# Mutational analysis of a minibinder against endonuclease MutS2

The surface covered by the binder is a largely helical patch of endonuclease MutS2 from Planctomycetota, where lysine and arginine side chains lie among hydrophobic ones and an adjoining loop forms one edge. The binder is a 67-residue minibinder that meets this patch with two helices. All structures and effects on binding described here come from a predictive model, not from experiment.

Target sequence: MSVFDKSQSQKGGFERLLAKIPGFKGYLSKECRRESDKIERDLIAKAFDESREPLRRTVQKVADTGNFDSLRCISGMEPLEKLIEKIGNRIRFADYGYSGFFDTIKVDDAALERMYQFDLGMYEKAEQLSKRTRELPGLAGDADALKAEIEMLTQLVREIDKEFDLREKVLLT

Starting binder sequence: SSEEVEERLEQYDREEARLAAEIFRLNKQLKENPGSPEAPELERQLEAAYAQFEEVQQEDIQLRMAQ

In the starting design, binder residues D13 and E16 on the first helix and D60 on the second form salt bridges with target K86. Binder R64 lies against the same lysine despite their shared positive charge. Along the second helix, Y50 meets target D95, F53 rests on target F93, I61 sits against target K86, I87 and R90, and M65 reaches target L83, R158 and D161. Each mutant is made from, and compared with, the best design at that point, called the parent sequence. All mutations are in the binder.

(1) F24->R, on the first helix, ranks better than the starting design. Neither the phenylalanine nor the arginine keeps a contact with the target. Elsewhere, binder Y50 gains contact with target F93, while binder Q58 loses its contact with target R90 and its hydrogen bond to target D165. A charged side chain may suit this position better than an aromatic ring, but the contacts give no direct explanation. This mutant becomes the parent sequence.

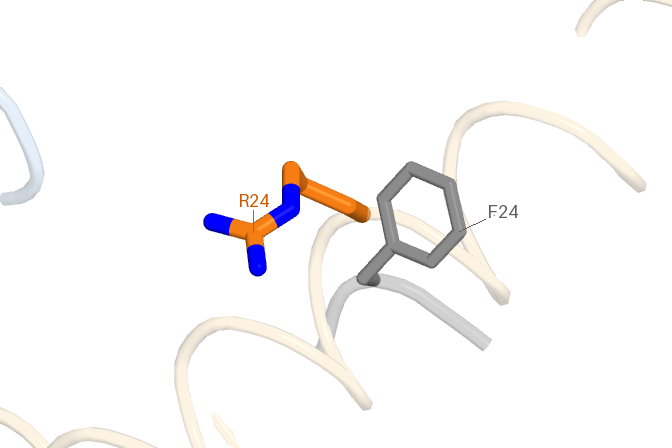
F24->R, with the old side chain in gray and the new one in orange; target residues are blue in the close-ups, but none is near enough to appear here. Here and below, any dashes link polar atoms that lie close in one sampled model; the description keeps to bonds found in a majority of the models.

(2) Y50->K with M65->L, both on the second helix, gives a mutant that is less likely to bind, by the model. Y50 lies against target F93 and D95, whereas the lysine only grazes D95. L65 still meets target L83 and R158, but lacks the contact with D161 and the backbone hydrogen bond to R158. Binder Q58 returns to target R90. The thinner packing at either mutated position could account for the result, and neither mutation is kept.

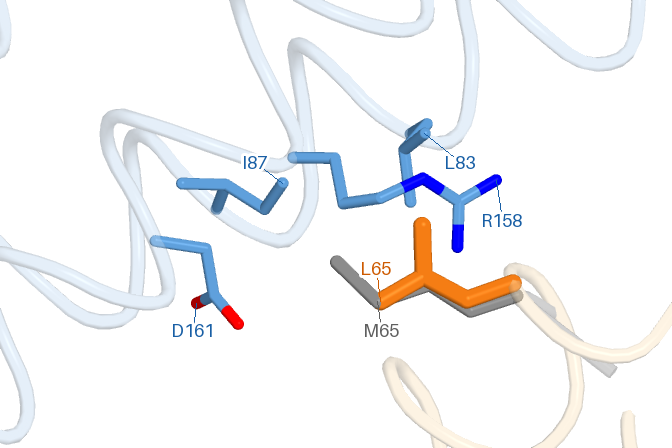
M65->L beside target L83, I87, R158 and D161.

(3) The mutant carrying Q58->Y and R64->E ranks far worse. In the parent sequence, Q58 only brushes target R90, while R64 lies along target K86. A glutamate might be expected to suit a neighbouring lysine, yet the model cannot place this mutant reliably on the target. The effects of the two second-helix mutations cannot be separated, and both are dropped.

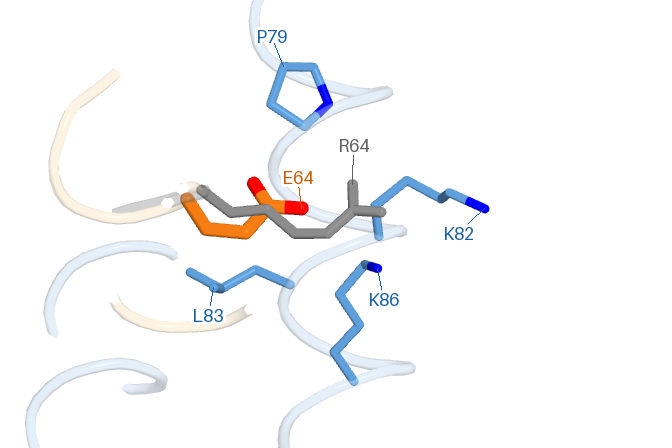
R64->E with target P79, K82, L83 and K86.

(4) Combining L46->I with R64->A on the second helix makes binding much less likely, by the model. L46 has no lasting target contact in the parent sequence, and alanine removes most of the side chain that R64 lays against target K86. No dependable binding arrangement emerges. Lost packing is a plausible cause, although the β-branched isoleucine could also disturb the helix.

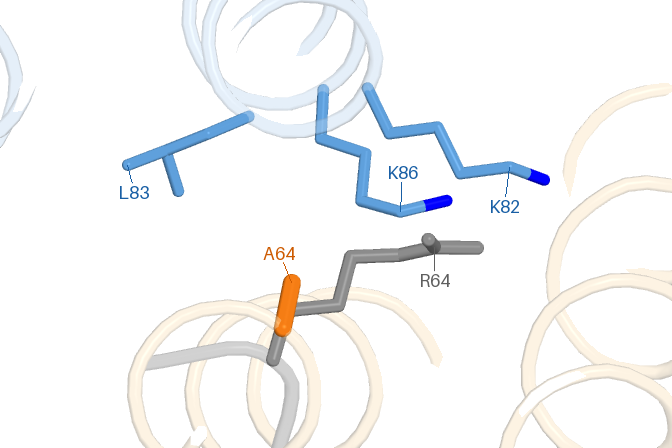
R64->A near target K82, L83 and K86.

(5) E47->H, on the second helix, ranks far worse than the parent sequence. The glutamate makes only glancing contact with target S99, and with histidine in its place the binder's position becomes uncertain. So slight a contact does not explain so large a loss, though removing a negative charge may matter against a basic surface.

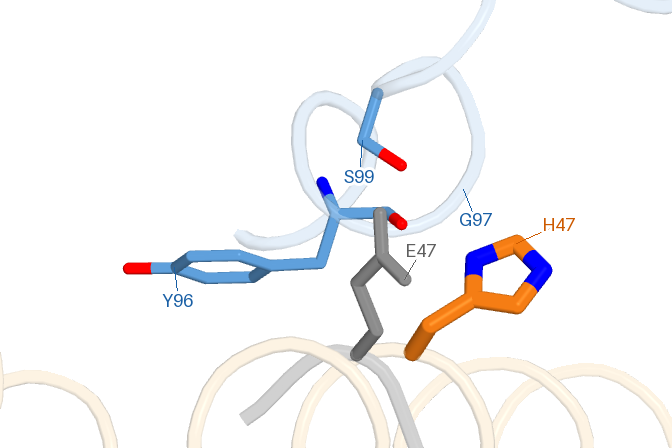
E47->H alongside target Y96, G97 and S99.

(6) With E16->H, the binder is much less likely to bind, by the model. E16 reaches from the first helix to form a salt bridge with target K86, and the mutant has no well-defined placement. Histidine is mostly uncharged at neutral pH, so loss of the ion pair is the likely reason.

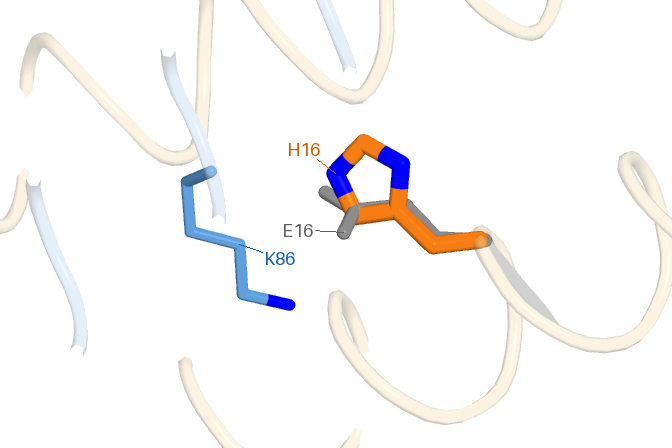
E16->H and target K86, with the mutant laid onto the pose of the parent sequence.

(7) D60->Q together with R64->F ranks far worse. These positions lie one turn apart on the second helix, and both touch target K86 in the parent sequence, D60 also through a salt bridge. Glutamine removes that negative charge, and phenylalanine replaces a flexible chain with a rigid ring. The predicted complex is too uncertain to show new contacts, and either mutation could be responsible.

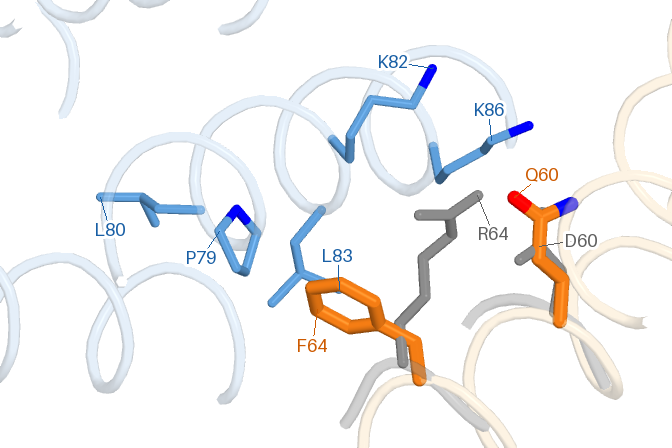
R64->F and D60->Q with target P79, L80, K82, L83 and K86, the mutant overlaid on the pose of the parent sequence.

(8) E16->K paired with Y50->D leaves the binder much less likely to bind, by the model. The first mutation turns a salt-bridge partner of target K86 into a like charge. The second replaces a ring lying against target F93 and D95 with a short acid. Both could introduce repulsion, but this remains an inference because the model finds no convincing way to seat the mutant.

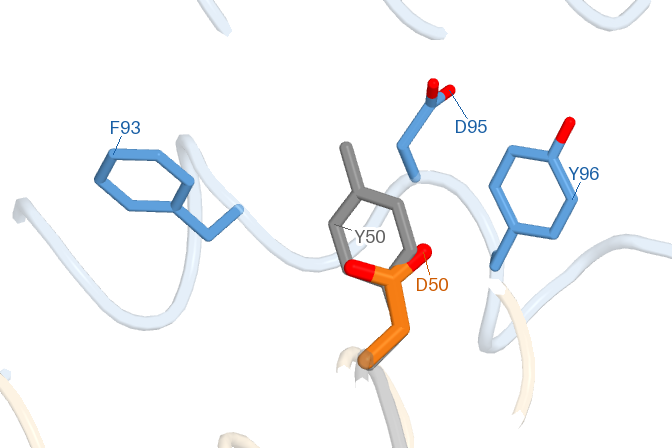
Y50->D with target F93, D95 and Y96, the mutant superimposed on the pose of the parent sequence.

(9) E47->D and I61->F, made together on the second helix, rank far worse. E47 only skims target S99, whereas I61 sits centrally against target K86, I87 and R90. The mutant cannot be positioned with confidence. Phenylalanine may fit poorly in the space that isoleucine fills, but position 47 has already proved sensitive, so its shortening may also contribute.

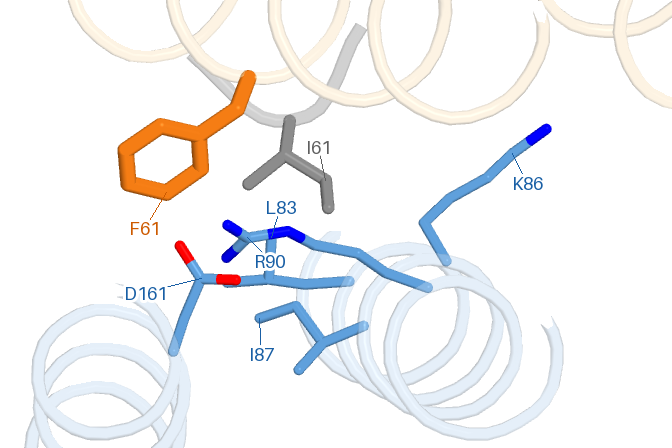
I61->F among target L83, K86, I87, R90 and D161, with the mutant laid onto the pose of the parent sequence.

(10) A20->I, on the first helix, is more likely to bind, by the model. Alanine makes no consistent contact, while the larger isoleucine reaches target F93. Binder Q57 also gains a hydrogen bond to the backbone of target K86. The benefit probably comes from covering more of an aromatic ring that binder Y50 and F53 already touch. This mutant, carrying F24->R and A20->I, becomes the parent sequence.

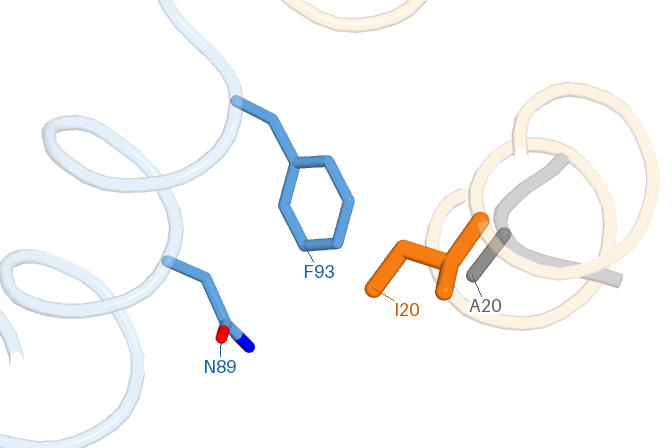
A20->I next to target N89 and F93.

(11) E16->L ranks far worse than the new parent sequence. Leucine suits a helix but cannot replace the salt bridge to target K86, and the model no longer settles on a binding arrangement. Together with the histidine and lysine mutants, this suggests that position 16 contributes through its negative charge.

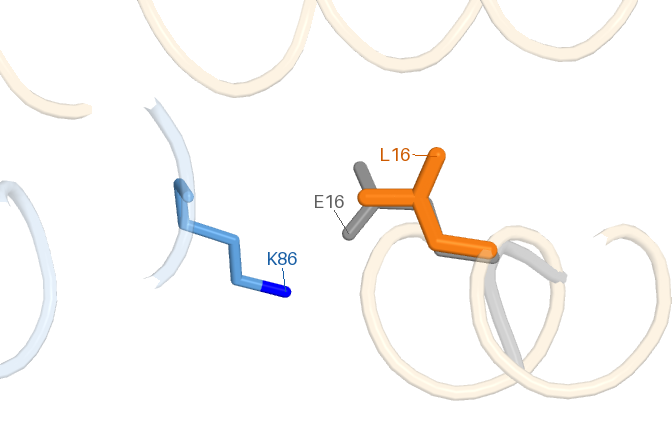
E16->L and target K86, with the mutant overlaid on the pose of the parent sequence.

(12) R64->M alone makes binding much less likely, by the model. In the parent sequence, R64 now lies against both target K82 and K86. Methionine keeps those contacts, adds target L83 and removes the like charge, while binder D13 gains a salt bridge to target K82. However, binder I61 loses target I87 and R90, and binder M65 loses its backbone hydrogen bond to target R158. The local gains appear to come at the expense of neighbouring contacts on the second helix.

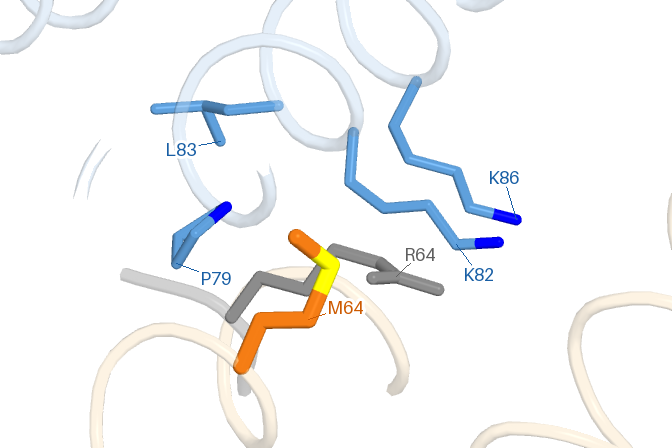
R64->M beside target P79, K82, L83 and K86.

(13) The second-helix pair Q57->N and M65->E ranks better. The shorter asparagine preserves the hydrogen bond to the backbone of target K86 and adds contact with target R90. E65 stays against target R158 but gives up the backbone hydrogen bond and the packing with target L83 and D161, and its charge lies close to that of D161. A closer fit at position 57 or an acid near R158 may outweigh these costs, but neither mutation is tested alone. Both enter the parent sequence.

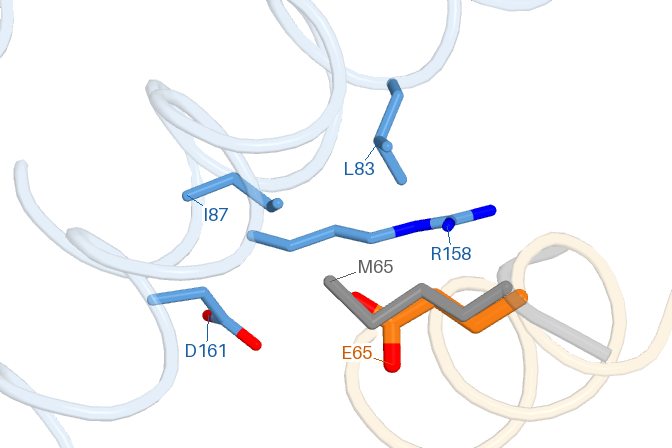
M65->E with target L83, I87, R158 and D161.

(14) With Q58->V and I61->F, the mutant ranks far worse. Valine loses the marginal contact of Q58 with target R90, while phenylalanine touches target K86, I87 and R90, as isoleucine does. Binder I20 gains target N89, and binder E65 is no longer close to the charge of target D161, but N57 loses its hydrogen bond and D60 its packing, both at target K86. Since both mutants containing F61 fare badly, the ring may be too bulky here, although neither isolates it.

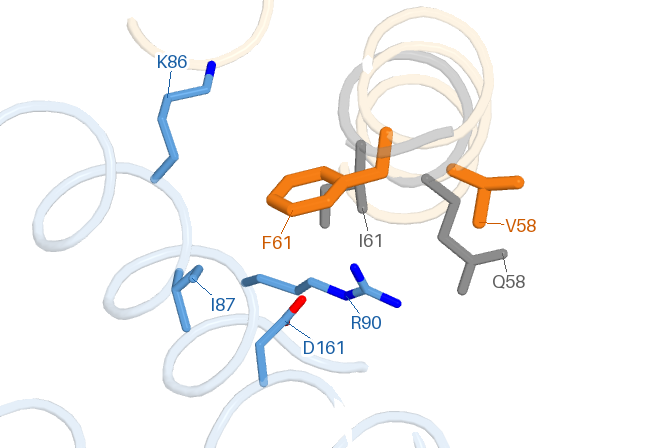
I61->F and Q58->V with target K86, I87, R90 and D161, the previous binder laid onto the new pose.

(15) R64->S yields a binder that is much less likely to bind, by the model. Where arginine lies against target K82 and K86, serine scarcely reaches target L83 and K86. Binder E65 picks up contact with target L83, but this does not compensate. The packing of the long arginine side chain seems to be worth more than relief from its like charge.

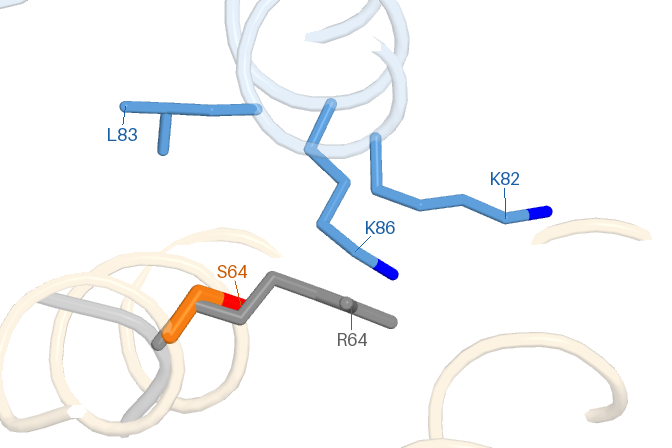
R64->S near target K82, L83 and K86.

(16) F53->W, in the middle of the second helix, ranks far worse. Tryptophan retains the contacts of phenylalanine with target N89 and F93 and adds R90. The binder shifts on the target, however, and its Y50 loses target D95. The larger ring probably cannot be accommodated without displacing the surrounding interface.

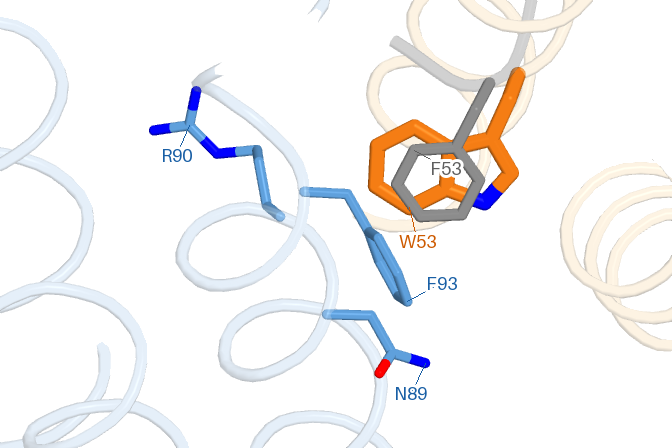
F53->W against target N89, R90 and F93.

(17) After R64->N, binding is much less likely, by the model. Asparagine makes only a faint contact with target K82, in place of the packing of arginine against K82 and K86. As with serine, binder E65 gains target L83. A short polar side chain again seems unable to cover the two lysines, and the methionine mutant suggests that length alone is also insufficient.

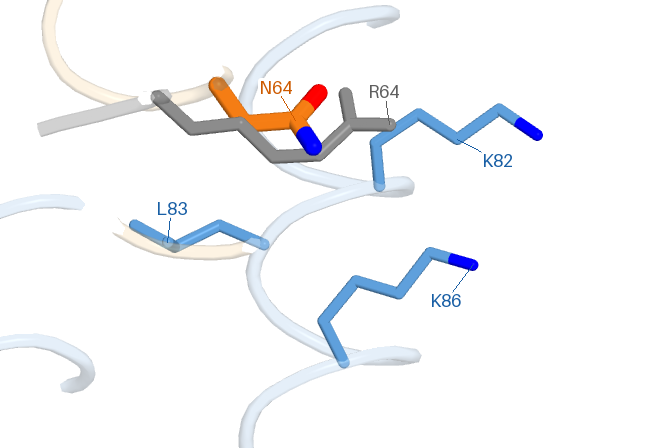
R64->N alongside target K82, L83 and K86.

(18) Y50->K on its own ranks about the same as the parent sequence. Lysine gives up target F93 but stays against target D95, whose negative charge may offset the loss of the ring. This hints that M65->L contributes to the decline of mutant 2, although the background differs and binder I20 now also covers F93. The parent sequence keeps its tyrosine.

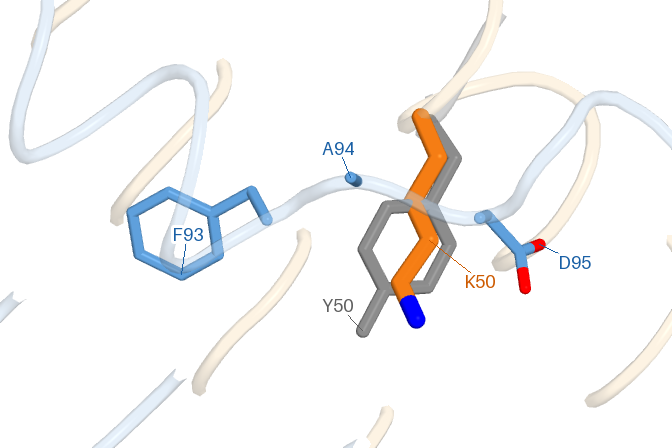
Y50->K with target F93, A94 and D95.

(19) D60->E, on the second helix, ranks far worse. Glutamate keeps both the packing and the salt bridge with target K86. In addition, binder Y50 gains target Y98, and binder F53 and Q58 gain target R90. These contacts do not account for the decline, though the extra methylene group may impose a less favorable geometry around the lysine. The mutation is not retained.

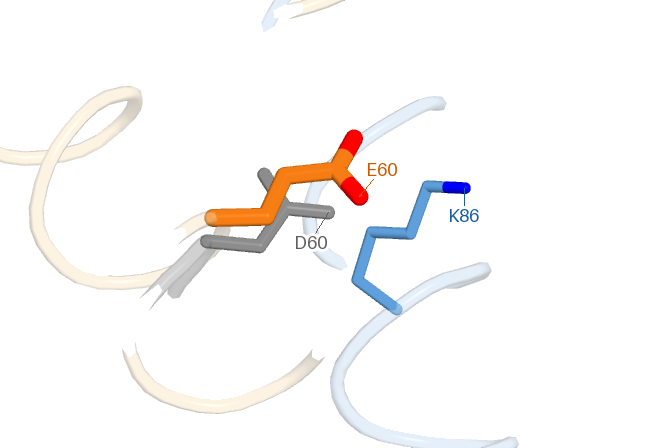
D60->E beside target K86.

The best design overall is mutant 13, which carries F24->R, A20->I, Q57->N and M65->E. It ranks far better than the starting design, and its interface is predicted with confidence.

Final binder sequence: SSEEVEERLEQYDREEARLIAEIRRLNKQLKENPGSPEAPELERQLEAAYAQFEEVNQEDIQLREAQ

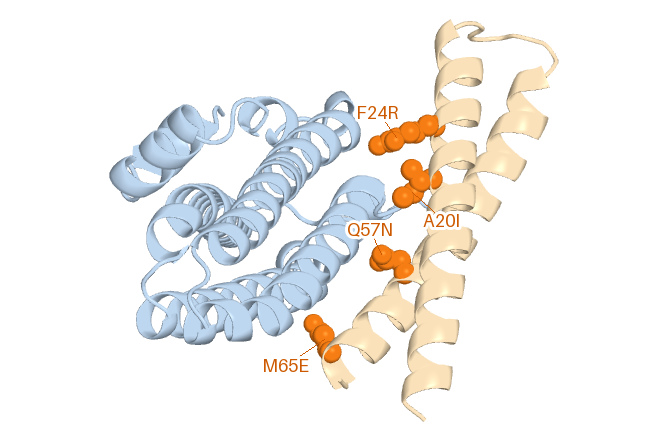
The whole final complex, with the target in pale blue, the binder in pale orange and the side chains that differ from the starting design as orange spheres.

The predictions favor a binder organized around two target residues, K86 and F93. Target K86 is met by the acidic binder residues D13, E16 and D60, with I61 and R64 packed alongside and N57 hydrogen-bonded to its backbone. Single mutations support glutamate at position 16, aspartate over glutamate at 60, and arginine at 64 despite its charge, whereas D13 is untested. Target F93 is covered by binder I20, I23, Y50 and F53. Here the model prefers isoleucine to alanine at 20 and phenylalanine to tryptophan at 53, while position 50 accepts tyrosine or lysine. N57 and E65, which meet target R90 and R158 respectively, are favored as a pair, and arginine is preferred to phenylalanine at position 24, outside the interface.

By the same predictions, a design should avoid removing acids around target K86, replacing binder R64 to relieve an apparent repulsion, or putting histidine in place of the peripheral E47. It should also avoid enlarging side chains that already fit, at binder positions 53 and 60 and probably 61. The one clear gain from added bulk comes at position 20, where a hydrophobic side chain reaches target F93 across a gap that alanine leaves open.